# Nanobody substitutions against a resolvase helix-turn-helix domain

The target is the helix-turn-helix domain of a Rhodococcus resolvase.

Target sequence: MALAALEPKDLLAVWSLDRLAHSLAHLLDTVDRIRDKGAGLWSISEDIDTADPDTGPPILEIFAALKDCQRAIRREDALIGLAAARRRGRVGGRPPALTDTAVAQARTMKAHGATVTEIAGVLGVARSTVHRCLA

Starting nanobody, numbered sequentially along the chain: QVQLVESGGGLVQAGGSLRLSCAASGYIFSIIAMGWYRQAPGKERELVAGINSGGDDIYYADSVKGRFTISRDNAKNTVYLQMNSLKPEDTAVYYCAAFDPFRPGYTYWGQGTQVTVSS

Folding the sequences together gives this model.
Amino acid sequence: MALAALEPKDLLAVWSLDRLAHSLAHLLDTVDRIRDKGAGLWSISEDIDTADPDTGPPILEIFAALKDCQRAIRREDALIGLAAARRRGRVGGRPPALTDTAVAQARTMKAHGATVTEIAGVLGVARSTVHRCLA
Amino acid sequence: QVQLVESGGGLVQAGGSLRLSCAASGYIFSIIAMGWYRQAPGKERELVAGINSGGDDIYYADSVKGRFTISRDNAKNTVYLQMNSLKPEDTAVYYCAAFDPFRPGYTYWGQGTQVTVSS
């Protein structure tokens, strides 16, 4: 699939939607990229043609609604996970040592310009723990 | 003007085989993608198999994978559907289709050929 070669007003033809992506998330992102290039999508087995003036706009509205739904679900999952991590980090006793995953996250945040104070806040640990992790 | 003429349909017992042919005229066949659709009474038409102009990108519906084979002979301007291990569920009118390379989204249709699979 040559997405990089698409020009405005091109029509990308595929036999079926599963030739574009292996997940719903990947499919929705790919449809957005095709649209952003000013191109259409024709998926033959589903009889989907985003460039058709009659059937295209409703189909694009459905894709947009699914994308919005996906974003809302991801936001809720992230908030639930963050809340659980914050409760675990504040419950009594000694704070646990940072996991390898948390160390990688801290290093990534630092590489993108985050301060030690910001990193400590996100991870729910003392600044000294972050200093040791980044040393 | 594109014309598509299907042949090879008929009555066959379950487990049997049929070979459908579709002769195309009116376009340069080597540049046109082709497909086979089927429509059972009361059901929507579905794409069963597709083959691009070069023969290297082939589609099968899940319901026919491993049983049906699409092929093309560009010298004869003909596309084939070899249907093996036929089931009563395969009973339908089979239509040859050509996908217009100069009118994206447009499809040419044959008149269809009946395939009936008895139990």

All structures and effects here come from computed predictions, not measurements.

1. Proline in place of the binder's Gly50, alanine in place of Phe99 and tyrosine in place of Gly105 are predicted to destabilize the complex severely. In the starting design, Phe99 of CDR3 rests against target Trp15, Trp42 and Ile44, a hydrophobic patch that alanine would struggle to cover. The candidate has no reliable pose, however, and no single substitution can be blamed. The starting sequence remains the working design.

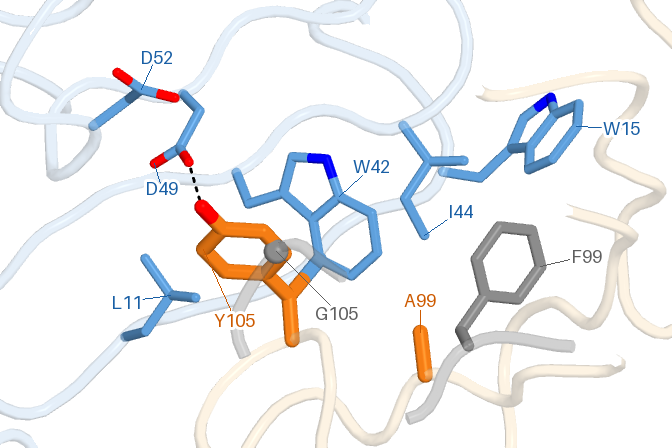
Tyrosine in place of Gly105 and alanine in place of Phe99, with old side chains gray, new ones orange, and target residues, including Trp15, Trp42 and Asp49, blue. These views use one predicted model apiece and draw its polar contacts as dashes; the discussion ignores those that don't recur across predictions.

2. With leucine in place of Ala33 and isoleucine in place of Phe99, the predicted effect is positive. Leucine in CDR1 packs against target Trp15, which alanine only grazed, while isoleucine keeps all three patch contacts. Binder Tyr59 also gains target Ser16, and binder Pro104 gains target Trp42. Fuller burial of the patch may explain the gain, and both substitutions enter the working design.

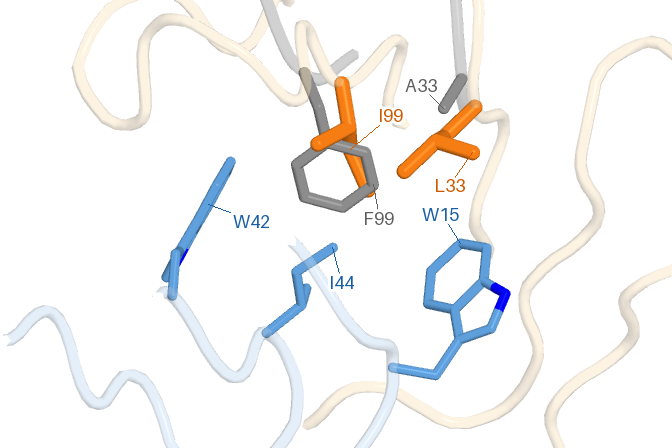
Leucine in place of Ala33 and isoleucine in place of Phe99, with target Trp15, Trp42 and Ile44.

3. Aspartate in place of Phe102 in CDR3 is predicted to destabilize the complex. Phenylalanine brushes target Met1 and Leu11, whereas aspartate makes no lasting contact. A charge may suit this nonpolar edge poorly, and the candidate is dropped.

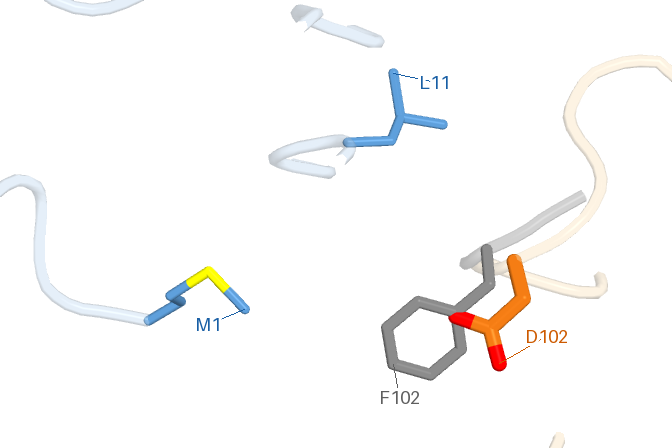
Aspartate in place of Phe102, with target Met1 and Leu11.

4. Phenylalanine in place of Ile99, aspartate in place of Phe102 and leucine in place of Tyr106 have a negative predicted effect. Position 99 loses target Trp15, position 102 loses its light contacts, and binder Tyr59 leaves target Ser16. Neither residue at 106 engages the target steadily. The aspartate, already unfavorable alone, could account for the result. Nothing is kept.

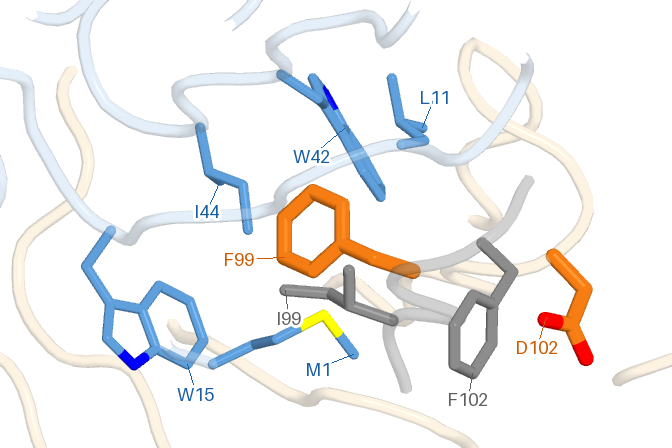
Phenylalanine in place of Ile99 and aspartate in place of Phe102, with target Met1, Leu11, Trp15, Trp42 and Ile44.

5. Valine in place of Asp100 is predicted to stabilize the complex. Both residues only skim target Trp42, but contacts shift further along CDR3. Binder Arg103 now lies against target Lys9 and hydrogen-bonds to the backbones of target Asp10 and Gly38. Binder Pro104 leaves target Leu11 and Trp42, and binder Tyr59 leaves target Ser16. The benefit seems indirect, perhaps through a reseated loop. Val100 is carried forward.

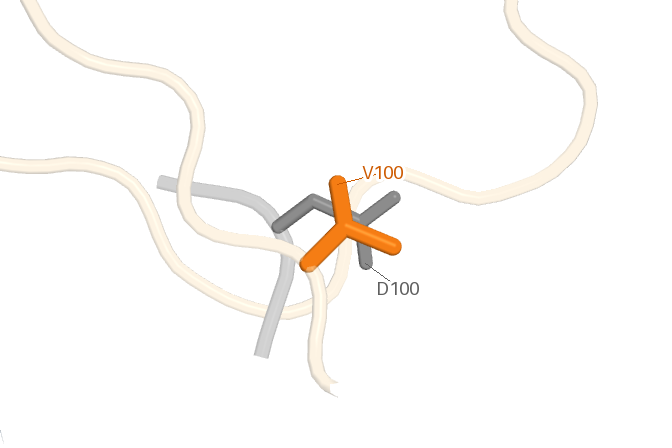
Valine in place of Asp100, with no target residue near enough to draw.

6. The predicted effect of phenylalanine in place of Pro101 and tryptophan in place of Tyr106 is strongly negative. Position 101 loses its faint contacts with target Leu11, Ala13 and Trp42. The new tryptophan reaches target Trp15 and Ile44, but binder Ile99 loses both, and binder Asp57 loses its backbone hydrogen bond to Trp15. The large ring may displace existing packing, or the loop may need proline's rigidity. Neither is kept.

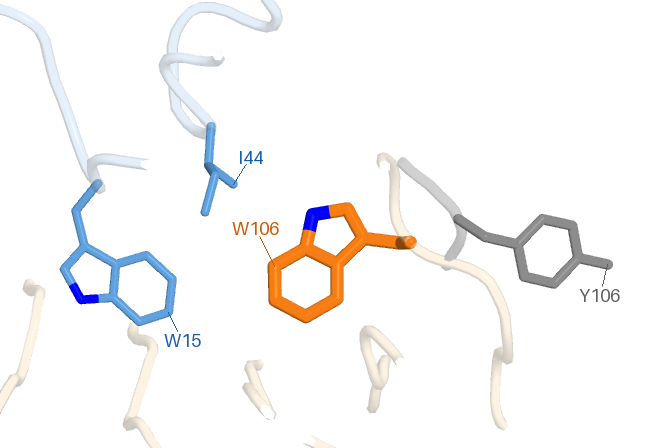
Tryptophan in place of Tyr106 near target Trp15 and Ile44, with the old binder overlaid on the new pose.

7. Alanine in place of Leu33 and tyrosine in place of Arg103 are predicted to destabilize the complex greatly. In the working design, Leu33 covers target Trp15, while Arg103 makes its two hydrogen bonds and lies against target Lys9, Ala39 and Ala51. Altering both areas at once may be too disruptive, but the candidate cannot be placed with confidence and is set aside.

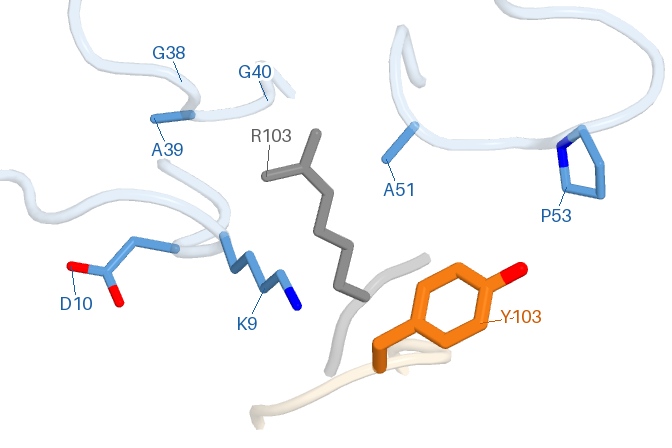
Tyrosine in place of Arg103, overlaid on the earlier pose, with target residues including Lys9, Asp10 and Gly38.

8. Aspartate in place of Phe102, now alongside Val100, has a large negative predicted effect. Either residue just grazes target Leu11, yet the neighbors suffer. Binder Arg103 loses target Ala39 and its hydrogen bond to Asp10, and binder Pro104 loses target Ala51. Phenylalanine may help position the loop, and it stays.

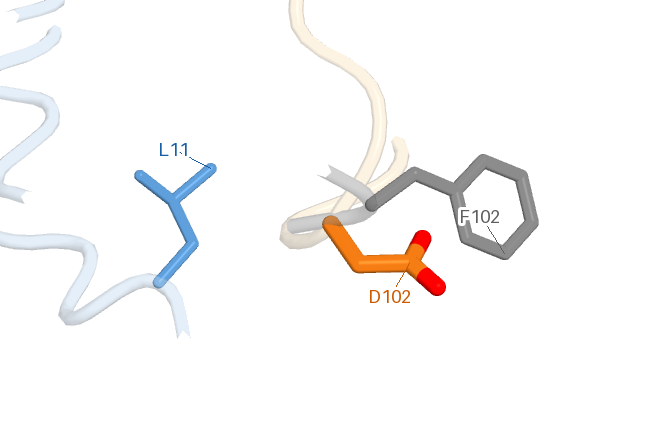
Aspartate in place of Phe102, with target Leu11.

9. Phenylalanine in place of Gly50, valine in place of Phe102 and tryptophan in place of Arg103 are predicted to destabilize the complex sharply. Gly50 of CDR2 sits by target Trp15, where a ring may not fit, and tryptophan is unlikely to reproduce arginine's hydrogen bonds. Without a dependable pose these remain guesses. All three are discarded.

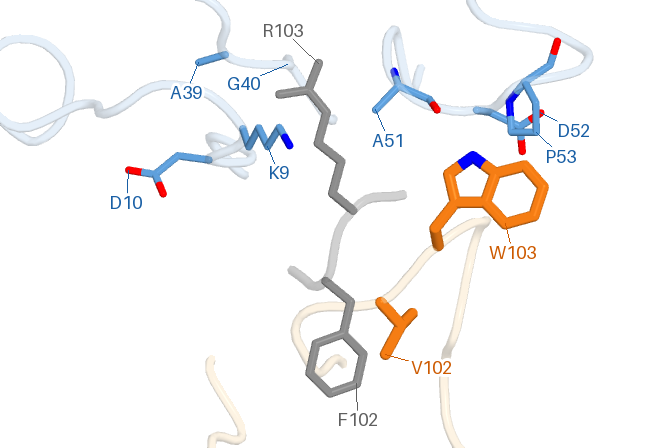
Tryptophan in place of Arg103 and valine in place of Phe102, overlaid on the earlier pose, with target residues including Lys9, Asp10 and Ala51.

10. For alanine in place of Pro104 and glutamate in place of Tyr106, the predicted effect is strongly negative. Proline rests on target Ala51 and Asp52, whereas alanine merely brushes target Leu11. Position 106 stays at the fringe of target Trp42. Binder Arg103 loses target Lys9 and both hydrogen bonds, suggesting that the loop has shifted. The working design is unchanged.

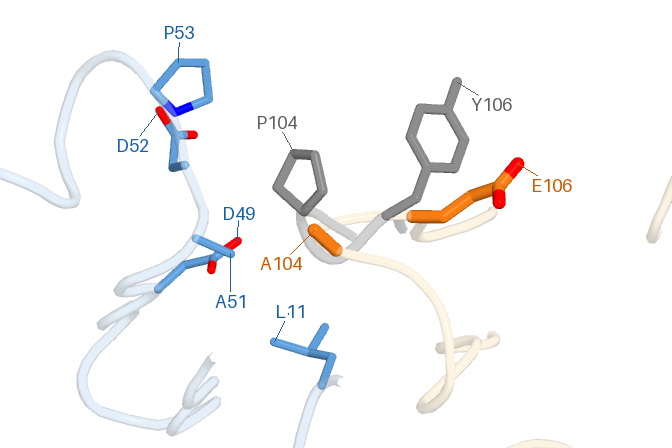
Alanine in place of Pro104 and glutamate in place of Tyr106, with target residues including Leu11, Ala51 and Asp52.

11. Threonine in place of Ile58 in CDR2 is predicted to be about neutral. The hydrogen bond to target Arg19 persists, plausibly because it runs through the backbone. Binder Asp57 loses its backbone bond to target Trp15 at little apparent cost. The candidate is not adopted.

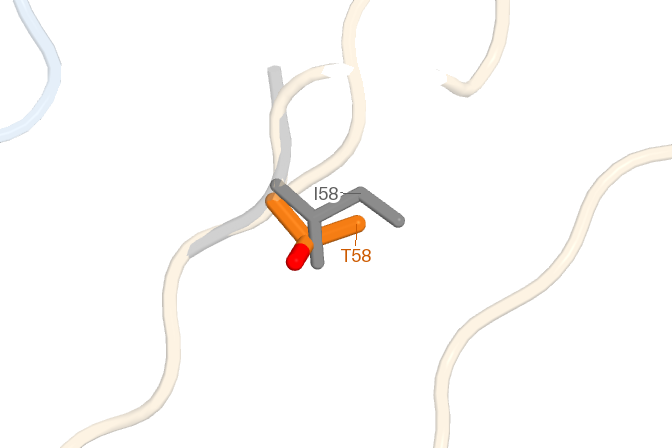
Threonine in place of Ile58, with no target residue within drawing range.

12. Threonine in place of Ile58, phenylalanine in place of Ile99 and tyrosine in place of Arg103 are together predicted to stabilize the complex. Thr58 keeps the bond to target Arg19, and Phe99 covers the same patch as isoleucine. Tyr103 gives up arginine's hydrogen bonds and lies against target Lys9, Asp10 and Ala51, while binder Asp57 again loses its bond to target Trp15. Since threonine alone was neutral, broader aromatic packing may be responsible, though neither ring is tested alone. All three join the working design.

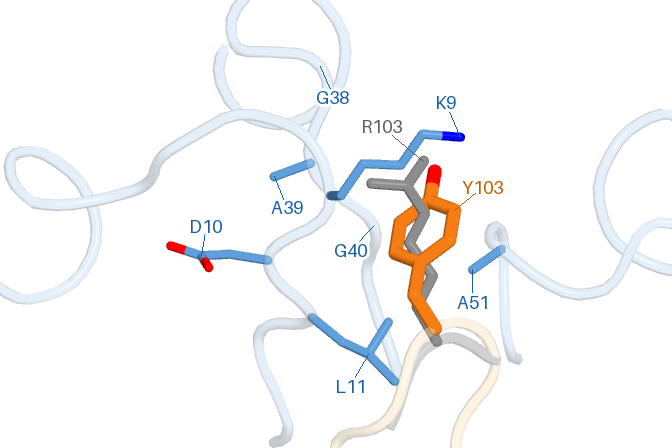
Tyrosine in place of Arg103, with target residues including Lys9, Asp10, Gly38 and Ala51.

13. Alanine in place of Leu33 and isoleucine in place of Thr58 have a severely negative predicted effect. Leu33 spans target Trp15 and Ile44 in the working design, and the candidate yields no trustworthy pose. Isoleucine and threonine were interchangeable in candidate 11, so the smaller residue at 33 is the likelier cause, at least in this sequence context. Neither is retained.

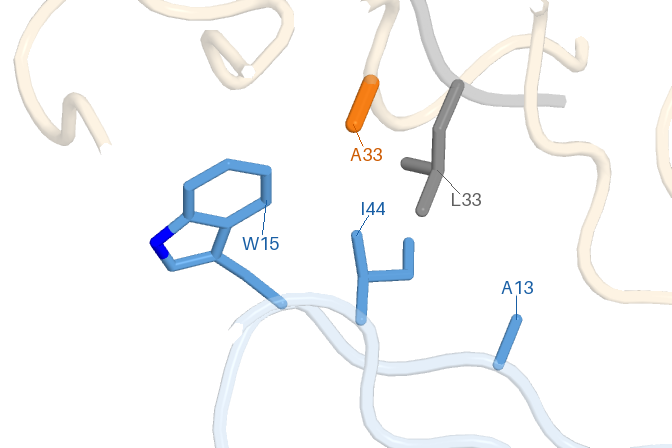
Alanine in place of Leu33, with target Ala13, Trp15 and Ile44.

14. Serine in place of Thr58 leaves predicted stability about the same. The backbone hydrogen bond to target Arg19 survives again, suggesting that this side chain matters little. Threonine stays.

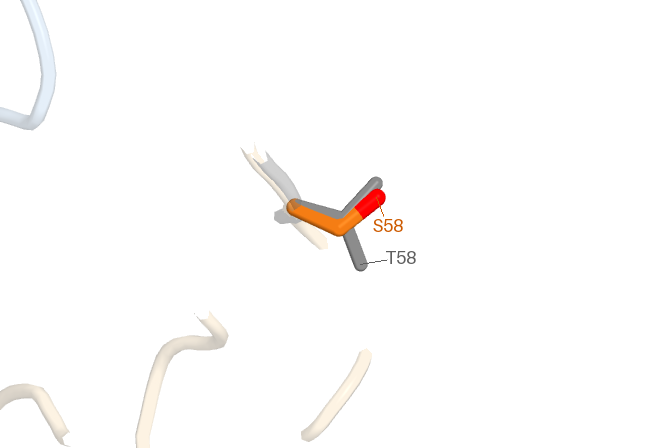
Serine in place of Thr58, with the old binder overlaid on the new pose and no target residue near enough to draw.

15. Tryptophan in place of Asp57 and leucine in place of Phe102 are predicted to destabilize the complex heavily. Asp57 of CDR2 forms a salt bridge with target Arg19, which tryptophan cannot make, while Phe102 only skims target Leu11. Either the lost charge pair or a disturbed CDR3 could matter, but the pose is too uncertain to tell. Both are dropped.

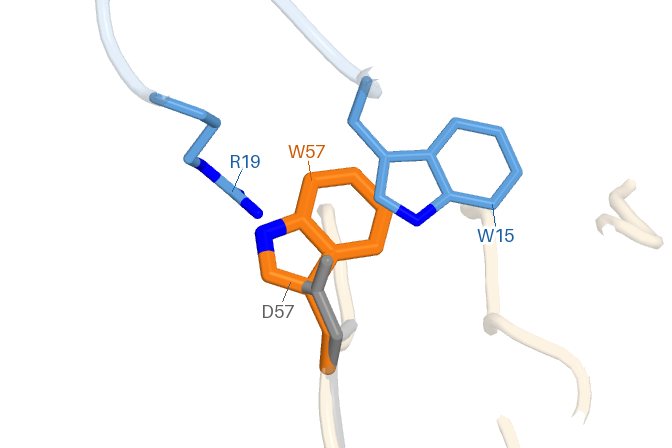
Tryptophan in place of Asp57, overlaid on the earlier pose, with target Trp15 and Arg19.

16. Histidine in place of Tyr59 in CDR2 has no clear predicted effect. The smaller ring keeps target Trp15 and loses target Ser45, so the latter contact appears dispensable. The working design retains tyrosine.

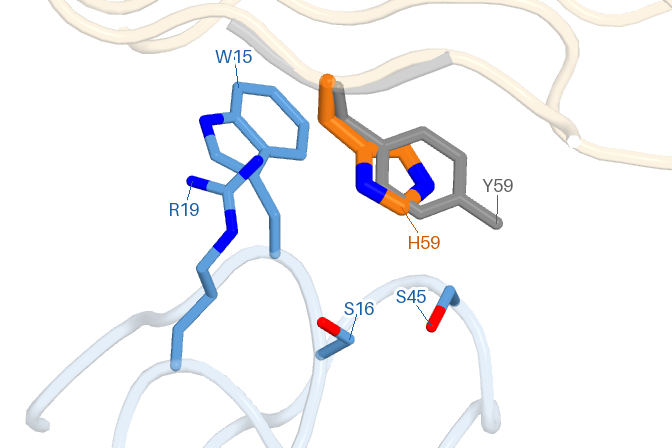
Histidine in place of Tyr59, with target Trp15, Ser16, Arg19 and Ser45.

17. With serine in place of Phe29, alanine in place of Leu33 and lysine in place of Phe99, the predicted effect is roughly neutral. Position 29 in CDR1 has no consistent target contact either way. Ala33 holds target Trp15 but loses Ile44, while Lys99 holds target Trp42 and Ile44, presumably through its hydrocarbon stem, but loses Trp15. The contacts do not explain why this fares so differently from candidates 7 and 13, which also carry Ala33. None is carried forward.

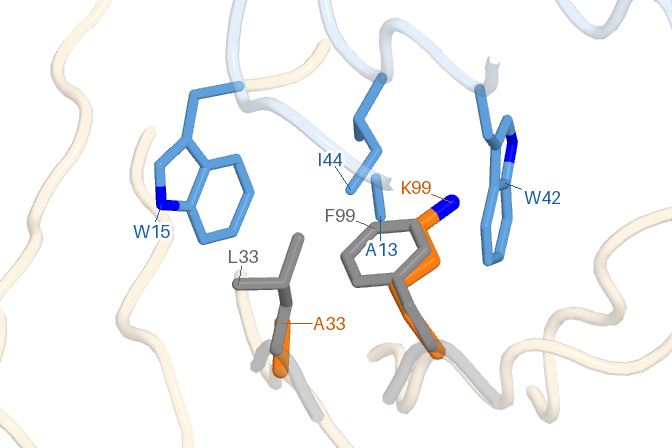
Lysine in place of Phe99 and alanine in place of Leu33, with target Ala13, Trp15, Trp42 and Ile44.

18. Valine in place of the binder's Ile51 and tryptophan in place of Phe102 make little predicted difference. The two positions still just graze target Trp15 and Leu11, respectively. Binder Asp57 regains its backbone bond to Trp15, while binder Tyr103 loses target Asp10, changes that may offset each other. The working design stands.

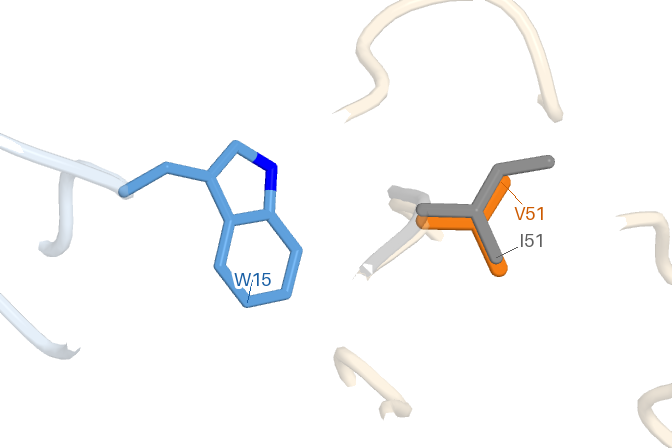
Valine in place of Ile51, with target Trp15.

The best design overall is candidate 12, whose complex is confidently modelled and predicted to be far more stable than the starting one. It differs from the start by Leu33, Thr58, Val100 and Tyr103.

Final sequence: QVQLVESGGGLVQAGGSLRLSCAASGYIFSIILMGWYRQAPGKERELVAGINSGGDDTYYADSVKGRFTISRDNAKNTVYLQMNSLKPEDTAVYYCAAFVPFYPGYTYWGQGTQVTVSS

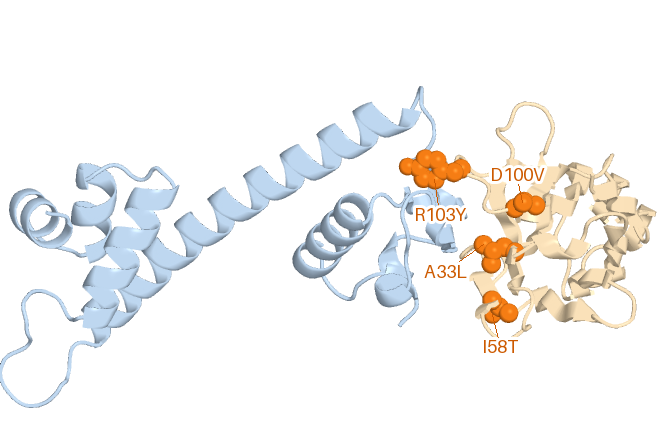
The final complex, with the target pale blue, the binder pale orange and side chains that differ from the start as orange spheres.

The predictions favor a binder that covers target Trp15, Trp42 and Ile44 with nonpolar surface. Binder Leu33 and Phe99 provide this, with framework Leu47 and Tyr59 lying against target Trp15 and Ser45. Isoleucine also serves at 99, as does histidine at 59. Shrinking Leu33 to alanine is risky, although tolerated alongside Ser29 and Lys99.

At target Arg19, the favored arrangement is a salt bridge from binder Asp57 and a backbone hydrogen bond from position 58, where isoleucine, threonine and serine perform alike.

In CDR3, the predictions prefer valine to aspartate at 100 and favor an aromatic residue at 102, although both positions make little direct contact. Binder Tyr103 packs against target Lys9, Asp10 and Ala51, binder Pro104 against target Ala51 and Asp52, and binder Gly105 makes a backbone hydrogen bond to target Asp49.

The clearest thing to avoid is aspartate at binder position 102. Replacing the binder's Gly50, Asp57, Pro101, Pro104 or Tyr106, or cutting Phe99 down to alanine, also looks unfavorable, though that evidence comes only from combined substitutions.